Side-chain substitutions in a minibinder against Arabidopsis pyridoxal reductase

The target was the chloroplastic pyridoxal reductase PLR1 of Arabidopsis thaliana. The site consisted mostly of loops rich in aromatic and aliphatic residues, with smaller contributions from helices and a strand.

Target sequence: CSNNTSNITTFKPLKLPLFWPWQKVKMGPLSVSPMGFGTWAWGNQLLWGYQTSMDDQLQQAFELALENGINLFDTADSYGTGRLNGQSERLLGKFIKESQGLKGKQNEVVVATKFAAYPWRLTSGQFVNACRASLDRLQIDQLGIGQLHWSTASYAPLQELVLWDGLVQMYEKGLVRAVGVSNYGPQQLVKIHDYLKTRGVPLCSAQVQFSLLSMGKEQLEIKSICDELGIRLISYSPLGLGMLTGKYSSSKLPTGPRSLLFRQILPGLEPLLLALSEIAKKRGKTMPQVAINWCICKGTVPIPGIKSVRHVEDNLGALGWKLTNDEQLQLEYAAKESPKSMIQNIFQTR

The starting design was a helical minibinder of 98 residues: SPEEVLQKLDELFKEIQEALKRQDLDAVRELLRRLEELVYRILEEATEKGNPEAIELIERFFEIFRNLVNAFKYGDMEAFKLLLDELKELAQEIKRAL

The two are predicted to dock like this:
């Protein structure tokens, strides 16, 4: 036997750096980058001041994300204001279609959209038609993930069953590769999982507010249920609407439209902001990058927003490395010591 | 009854404004949940009656309501107050159509 084929082959291979974009994670039948991007601001004239003059920068930001291996983009049929209702989907579809890097490979992008639980969506056929309208705006034949945007259980439980049947039909008709939910609390999450399972439809994802500012008992219970049932948690608002960036402090509050929210929460965050700052400095990273990396360390897929090329560049720096267990515990302890957390979305159920 | 639902809407608008003045964001969140329930009940009634004018107004009401919720979520209190005023006016139009 030749000994030159080597005791070298008995060494464990070196592990690749963690959380690289090409190290995809499973989301039901899909493989997605460890981070995605959200498009809530695209078309939002009211809260972001969207103008069509911004489209070129948004397109460049989208291309930068693609070039760096991001394949998950989250949108919704309700994104956009006034006449621009649905504009987020239209822009995403346009950018996918026009991308030279995707020429002939448009199906490699995982588009996740959400269908609003509007009170006039009262039949499963109406919900399926909402999906077809989204596919039209996106100019694609099939979604990666079709998501129910929120539960109606607290005020219209019979409507909710109709919307669940709509998700089943979307899946059976091949309009979506997978189904998910958004803003579902622990009880409703188990219920929809069981409902879909008996109908042969796997629930691939649950999307909730999850961050160092939104990791209370209920959010952790949702995470635990997702882990147990094989559902991937998608984290929205991973930066707490900017509170975790280090741009503001108890002595430097914003003057803009977010001032009331920040005045309520930010003064109590000093221990967490210091822990983020210390770890960021130690690792040669920014505070946003540490906060996003933490979400990934918890086994979630965060979807920070795309607003500019600079935002995408900054957020991509959350990839390619991993917080140590001690650093994670330090952040979690500091977060637990904070007297306030993010106000939970009004649509999140029990 | 439609009159009772619309009176509850007026009370909720007032309570939301008072909660904002005292900066009680948890109270605002709960009051917005109650407003959501009332929107659904208004639509149910209009749908049962087959009242297309009311249905169109309620669809517009819910769209504005969704924007109100988003303004709250993102902390834009100037937009929030404007949208709240717009909902108050639209509630009166719905009352007349019902």
């Amino acid at each position: 036997c030749s000994n030159n084929t080597s005791n070298i082959t008995t060494f464990k291979p070196l592990k690749l750096p963690l959380f690289w974009p090409w190290q995809k994670v499973k989301m039901g039948p899909l493989s997605v980058s460890p981070m995605g991007f959200g498009t809530w601001a695209w078309g939002n004239q009211l809260l972001w001041g969207y103008q069509t003059s911004m489209d070129d920068q948004l397109q460049q930001a989208f291309e930068l994300a693609l070039e760096n291996g991001i394949n998950l983009f989250d949108t919704a049929d309700s994104y956009g204001t006034g006449r621009l209702n649905g504009q987020s989907e239209r822009l995403l579809g346009k950018f996918i279609k026009e991308s030279q890097g995707l020429k002939g490979k448009q199906n490699e992008v995982v588009v996740a959209t959400k269908f609003a639980a509007y009170p006039w969506r009262l039949t499963s056929g109406q919900f399926v038609n909402a999906c077809r309208a989204s596919l039209d705006r996106l100019q694609i034949d099939q979604l990666g993930i079709g998501q129910l945007h929120w539960s109606t259980a607290s005020y219209a439980p019979l409507q909710e069953l109709v919307l669940w049947d709509g998700l089943v039909q979307m899946y059976e008709k091949g309009l979506v590769r997978a189904v998910g939910v958004s803003n579902y609390g622990p009880q409703q999450l188990v219920k929809i999982h069981d409902y879909l399972k008996t109908r042969g439809v796997p629930l691939c994802s649950a999307q909730v507010q999850f961050s160092l500012l939104s990791m209370g008992k209920e959010q952790l219970e949702i995470k635990s249920i997702c882990d147990e049932l094989g559902i991937r948690l998608i984290s929205y608002s991973p930066l707490g609407l900017g509170m975790l960036t280090g741009k503001y402090s108890s002595s430097k509050l914003p003057t803009g439209p977010r001032s009331l929210l920040f005045r309520q929460i930010l003064p109590g965050l000093e221990p967490l902001l210091l822990a983020l700052s210390e770890i960021a400095k130690k690792r040669g990273k920014t505070m946003p990058q540490v906060a996003i990396n933490w979400c990934i360390c918890k086994g979630t897929v965060p979807i920070p927003g795309i607003k500019s090329v600079r935002h995408v560049e900054d957020n991509l720096g959350a990839l390619g490395w991993k917080l140590t267990n001690d650093e994670q515990l330090q952040l979690e302890y500091a977060a637990k010591e904070s007297p306030k957390s993010m106000i939970q979305n009004i649509f999140q159920t029990r | 009854s439609p009159e009772e639902v619309l009176q509850k809407l007026d009370e909720l608008f007032k309570e939301i404004q008072e909660a904002l003045k005292r900066q009680d964001l948890d109270a605002v969140r709960e009051l917005l949940r109650r407003l959501e329930e009332l929107v659904y009940r208004i639509l149910e009634e209009a749908t049962e009656k087959g009242n297309p004018e009311a249905i169109e107004l309620i669809e517009r009401f819910f769209e504005i309501f969704r924007n109100l919720v988003n303004a709250f979520k993102y902390g834009d209190m100037e937009a929030f107050k404007l949208l709240l005023d717009e909902l108050k006016e639209l509630a009166q139009e719905i009352k007349r159509a019902l």

Helix 2 of the binder lay against target Tyr155 and the loop from Ile343 to Phe347. Helix 3 ran from the target's Tyr118, Pro119 and Trp120 toward its Trp40, and helix 4 met target Leu46. All structures and outcomes described here were computed, and none was confirmed by experiment. Each step altered the running best, initially the starting design, and was compared with it.

Step 1. The substitution p.Phe65Val, in helix 3, ranked far lower. Phe65 had only grazed target Ile346, yet with valine the model could not place the binder with confidence. So slight a contact did not explain the loss, although the large ring may have supported the binder's own helical packing. Phe65 was retained.

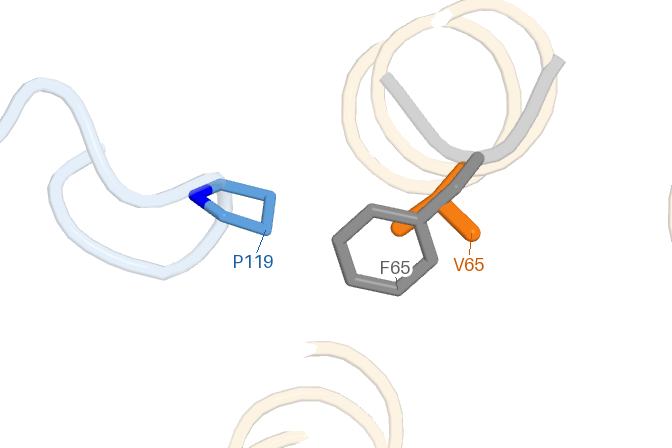
The p.Phe65Val substitution with target Pro119, the old binder overlaid on the new pose; the old side chain is gray, the new one orange and the target blue. Each close-up shows one of several predicted models, with close polar atoms joined by dashes; the description keeps to bonds found in a majority of the models.

Step 2. With p.Asn70Met, also in helix 3, the ranking hardly moved. Asn70 had brushed target Leu47, whereas methionine rested against both Leu47 and Tyr79. Elsewhere, binder Leu25 lost target Leu260. The added nonpolar contact brought no net benefit, and the substitution was set aside.

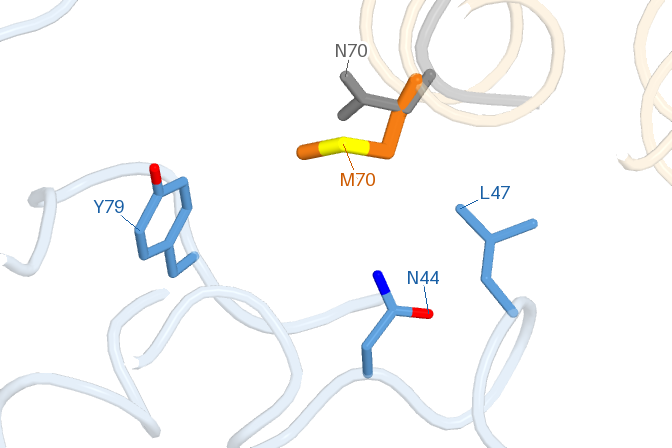
The p.Asn70Met substitution with target Asn44, Leu47 and Tyr79.

Step 3. At the same position, p.Asn70Glu greatly improved the modelled interface. In place of asparagine's faint contact with target Leu47, glutamate formed a hydrogen bond to target Trp40. Its extra length probably brought a good acceptor within reach of the indole NH, something methionine could not offer. Binder Arg33 and Arg66 also gained hydrogen bonds, to the target's Gln348 backbone and Ser78 respectively. This variant became the running best.

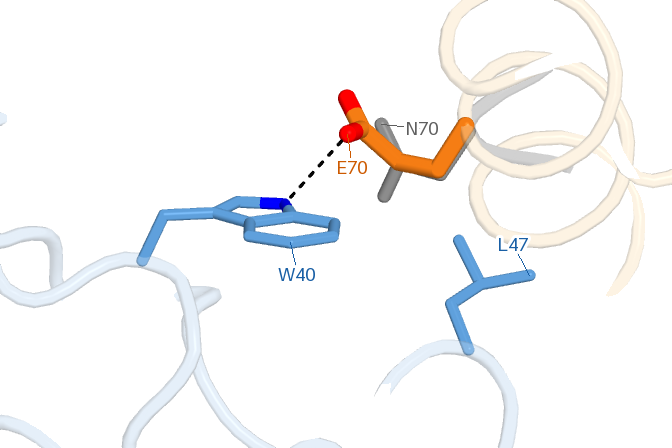
The p.Asn70Glu substitution with target Trp40 and Leu47.

Step 4. The helix 3 substitution p.Lys73Gly ranked about level with the running best. Lysine had made marginal contacts with target Tyr236, Leu241, Leu261 and Asn345, and glycine remained just within reach of the two leucines. The lysine side chain apparently contributed little on balance. Glycine was not adopted.

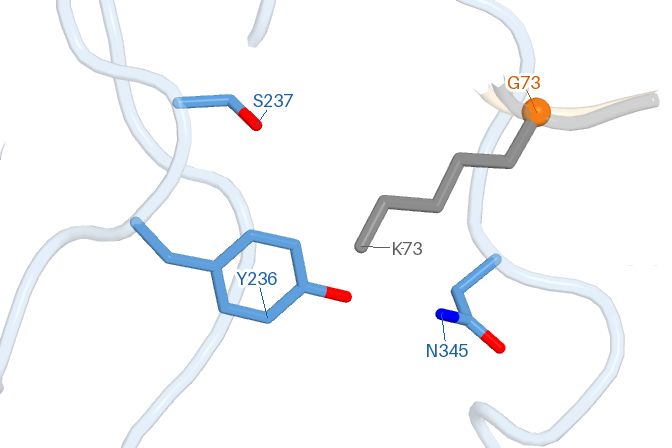
The p.Lys73Gly substitution with target Tyr236, Ser237 and Asn345.

Step 5. Introducing p.Ala71Lys into helix 3 made the design far less likely to bind, by the model. Alanine had lightly touched target Leu47, and the lysine variant yielded no reliable arrangement of the complex. There may have been too little room for a long, charged side chain beside this nonpolar part of the target. Ala71 stayed.

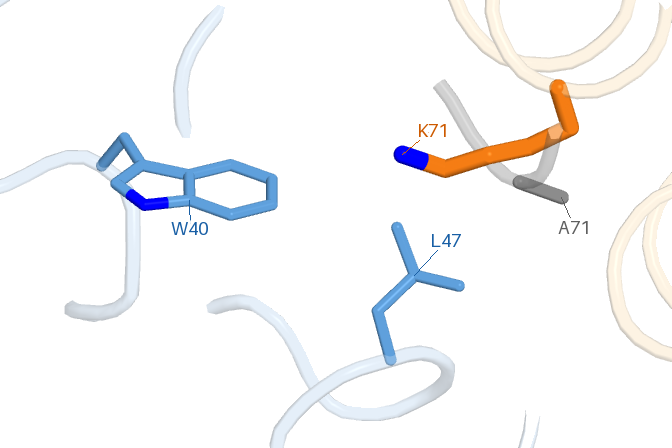
The p.Ala71Lys substitution with target Trp40 and Leu47.

Step 6. The variant carrying p.Lys73Gln ranked higher. Where lysine had made only glancing contacts, glutamine formed hydrogen bonds to target Gln209 and the backbone of Ile343. A neutral amide, able both to donate and to accept hydrogen bonds, plausibly suited these partly nonpolar surroundings better than a positive charge. Gln73 joined Glu70 in the running best.

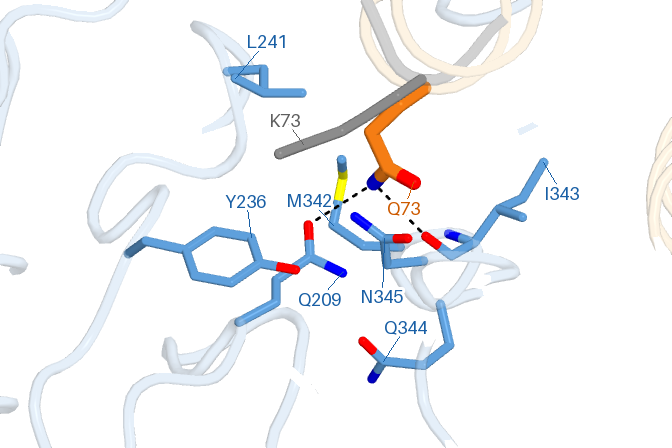
The p.Lys73Gln substitution with target residues including Gln209, Tyr236 and Ile343.

Step 7. Pairing p.Asp26Gln in helix 2 with p.Glu59Arg in helix 3 left the ranking essentially unchanged. Asp26 had lacked a consistent target contact, and glutamine only just reached target Ile343. Arginine lay against target Trp120 as glutamate had, suggesting that this contact tolerated either charge. Binder Arg29 also came close to the like charge of target Arg350. The pair was not carried forward.

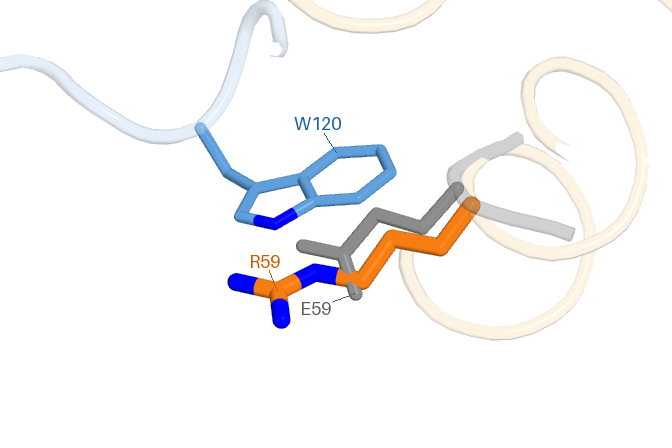
The p.Glu59Arg substitution with target Trp120.

Step 8. With p.Asp26Glu and p.Thr47Arg, both in helix 2, the modelled interface neither improved nor deteriorated appreciably. Neither original residue had steadily engaged the target. Glu26 grazed target Ile343, while Arg47 hydrogen-bonded to the backbone of target Pro119 and leaned on Leu122. However, binder Glu70 and Gln73 lost their hydrogen bonds to target Trp40 and Gln209, so gains and losses may have cancelled. The running best stood.

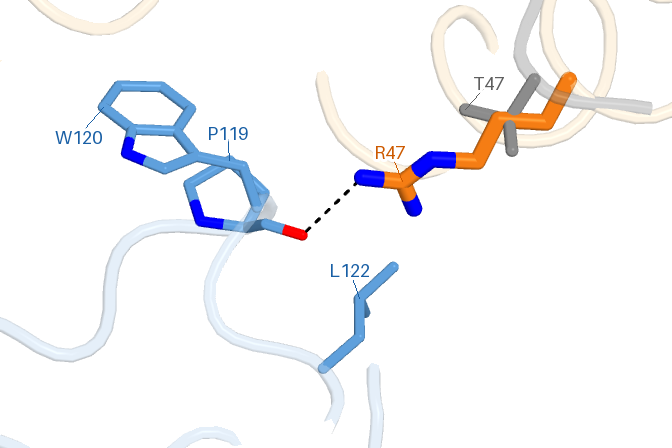
The p.Thr47Arg substitution with target Pro119, Trp120 and Leu122.

Step 9. The combination of p.Leu43Phe in helix 2 and p.Phe62Met in helix 3 was about as likely to bind as the running best, by the model. Phe43 added target Trp120 to leucine's contact with Pro119. Met62 kept target Tyr118, Pro119 and Trp120 but lost Trp150, which instead formed a hydrogen bond with binder Glu36. Nonpolar coverage of this patch seemed merely to have been redistributed, and neither substitution was kept.

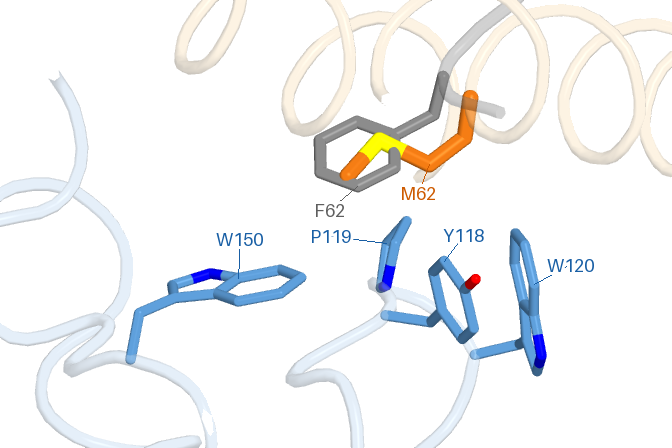
The p.Phe62Met substitution with target Tyr118, Pro119, Trp120 and Trp150.

Step 10. When p.Asp26Gln was combined with p.Arg66Leu in helix 3, the modelled interface improved. Gln26 again only brushed target Ile343. Leu66 gave up arginine's hydrogen bond to target Ser78, kept Tyr118 and Trp150, and added Phe347. Binder Tyr40 also gained a hydrogen bond to target Gln159. A nonpolar residue among aromatic rings offered a plausible explanation, but neither substitution was tested alone, so the gain belonged to the pair. Both entered the running best.

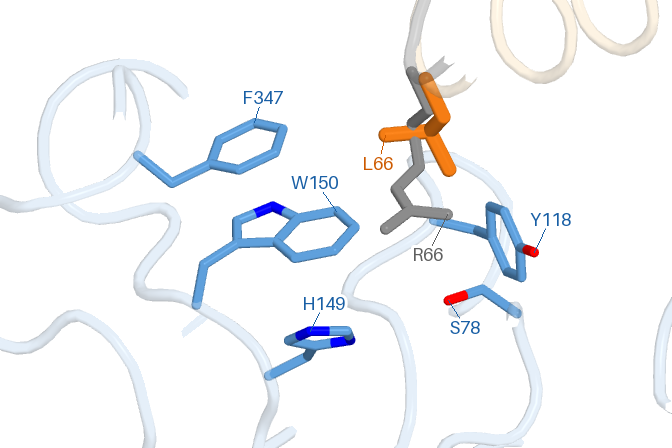
The p.Arg66Leu substitution with target Ser78, Tyr118, His149, Trp150 and Phe347.

Step 11. Under p.Tyr40Leu in helix 2 and p.Tyr74Phe in helix 3, the modelled interface deteriorated. Leu40 still met target Pro119 and Tyr155, but lost Ala156 and tyrosine's hydrogen bonds to Gln159 and the Ala117 backbone. Phe74 preserved the contacts with target Trp40, Leu47, Trp48 and Arg258. Binder Arg29, Leu32 and Arg33 also shed contacts with the target loop around Ile346. The pattern suggested a loosening of helix 2, although the two effects were not separated. Both tyrosines were retained.

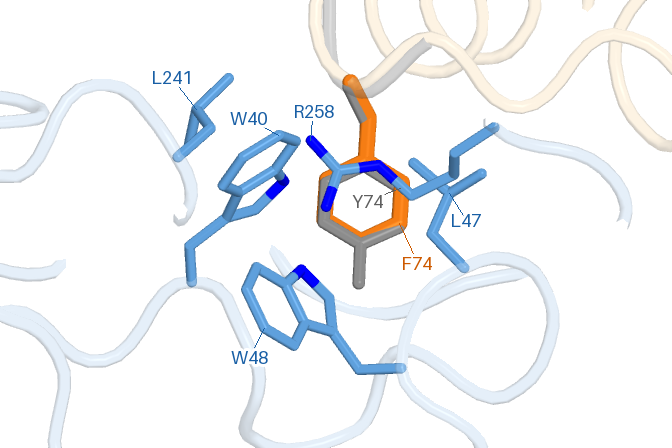
The p.Tyr74Phe substitution with target Trp40, Leu47, Trp48, Leu241 and Arg258.

Step 12. Together, p.Glu37Leu in helix 2 and p.Gln73Asn in helix 3 made little difference to the ranking. Leucine rested on target Tyr155 as glutamate had. The shorter Asn73 lost the hydrogen bond to target Gln209 and only skimmed Leu241, Leu261 and Asn345, while binder Asn67 gained target Leu46. That bond was apparently either dispensable or compensated for. The running best was unchanged.

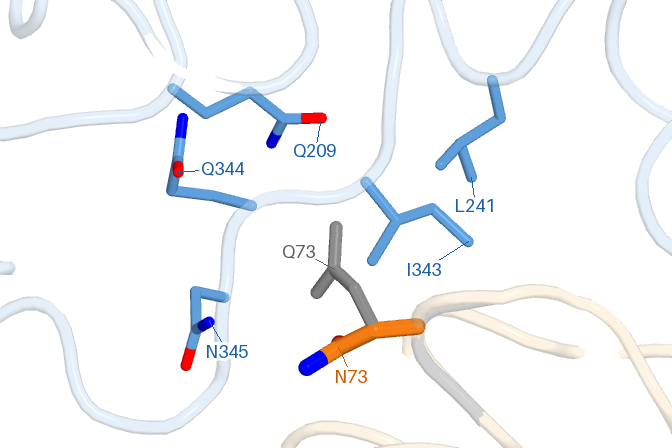
The p.Gln73Asn substitution with target residues including Gln209, Leu241 and Asn345.

Step 13. A variant with p.Gln23Ser, in the loop before helix 2, and p.Leu43Val ranked about the same as the running best. Ser23 lost target Leu260 but kept the hydrogen bond to Gln264, which came from the binder's backbone. Valine, like leucine, met target Pro119. Binder Tyr40 shifted from target Tyr155, Ala156 and Gln159 to Trp150 and Thr152. The smaller side chains appeared to be tolerated, but were not adopted.

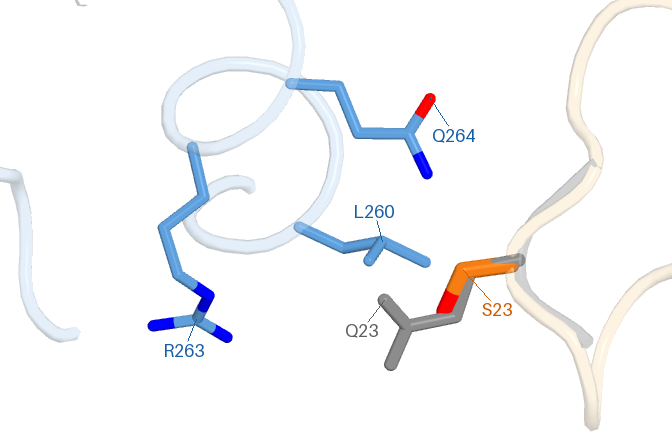
The p.Gln23Ser substitution with target Leu260, Arg263 and Gln264.

Step 14. The triple substitution p.Leu32Ile, p.Leu66Gln and p.Gly75Phe ranked far lower. In helix 2, Ile32 maintained the contact with target Ile346. The polar Gln66 kept target Trp150 but lost Tyr118 and Phe347. In the loop after helix 3, glycine had lightly touched target Pro257, Arg258 and Leu261, whereas phenylalanine pressed against Leu241, Leu261 and Ile343. Poorer packing among the aromatic rings or strain in the binder's loop could have been responsible, but no single cause was isolated. All three were discarded.

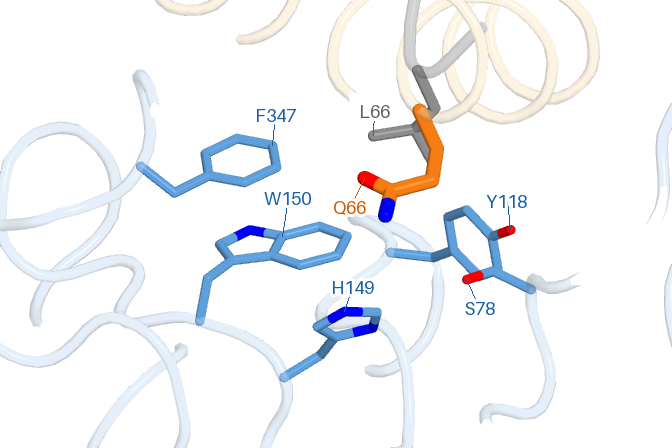
The p.Leu66Gln substitution with target Ser78, Tyr118, His149, Trp150 and Phe347.

The best design overall was that of step 10, which carried p.Asp26Gln, p.Arg66Leu, p.Asn70Glu and p.Lys73Gln. It ranked far higher than the starting design, and its interface was predicted with confidence.

Final sequence: SPEEVLQKLDELFKEIQEALKRQDLQAVRELLRRLEELVYRILEEATEKGNPEAIELIERFFEIFLNLVEAFQYGDMEAFKLLLDELKELAQEIKRAL

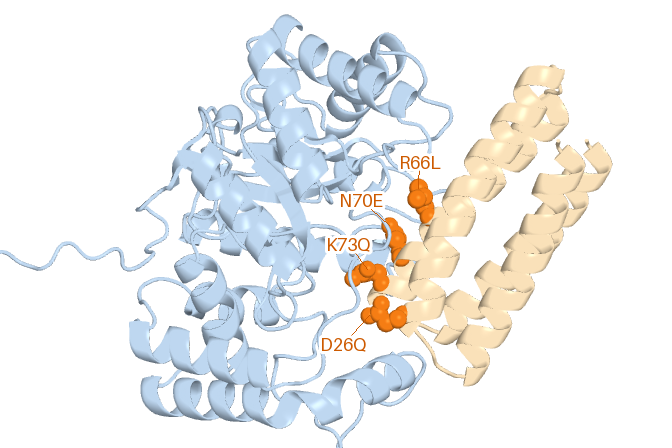
The whole final complex, with the target pale blue, the binder pale orange and the side chains that differ from the start as orange spheres.

The predictions favored a binder whose helices 2 and 3 combined nonpolar packing with well-placed polar groups. The clearest preferences were for glutamate at binder position 70, facing target Trp40, and a neutral amide at position 73, near target Gln209. Nonpolar side chains at positions 43, 62 and 66 suited the target patch around Tyr118, Pro119 and Trp150, although Leu66 was favored only in company with Gln26. The best model also had Tyr40 against target Tyr155, an aromatic ring at position 74 against target Trp48, and Arg29 and Arg33 bonded to the target backbone around Ile346.

Binder positions 23, 37 and 59 appeared more permissive within the combinations tried. The predictions argued against shrinking Phe65 to valine or replacing the small Ala71 with lysine. Less certainly, because the substitutions came in groups, they also argued against removing the Tyr40 ring, placing glutamine at position 66 or adding bulk at Gly75.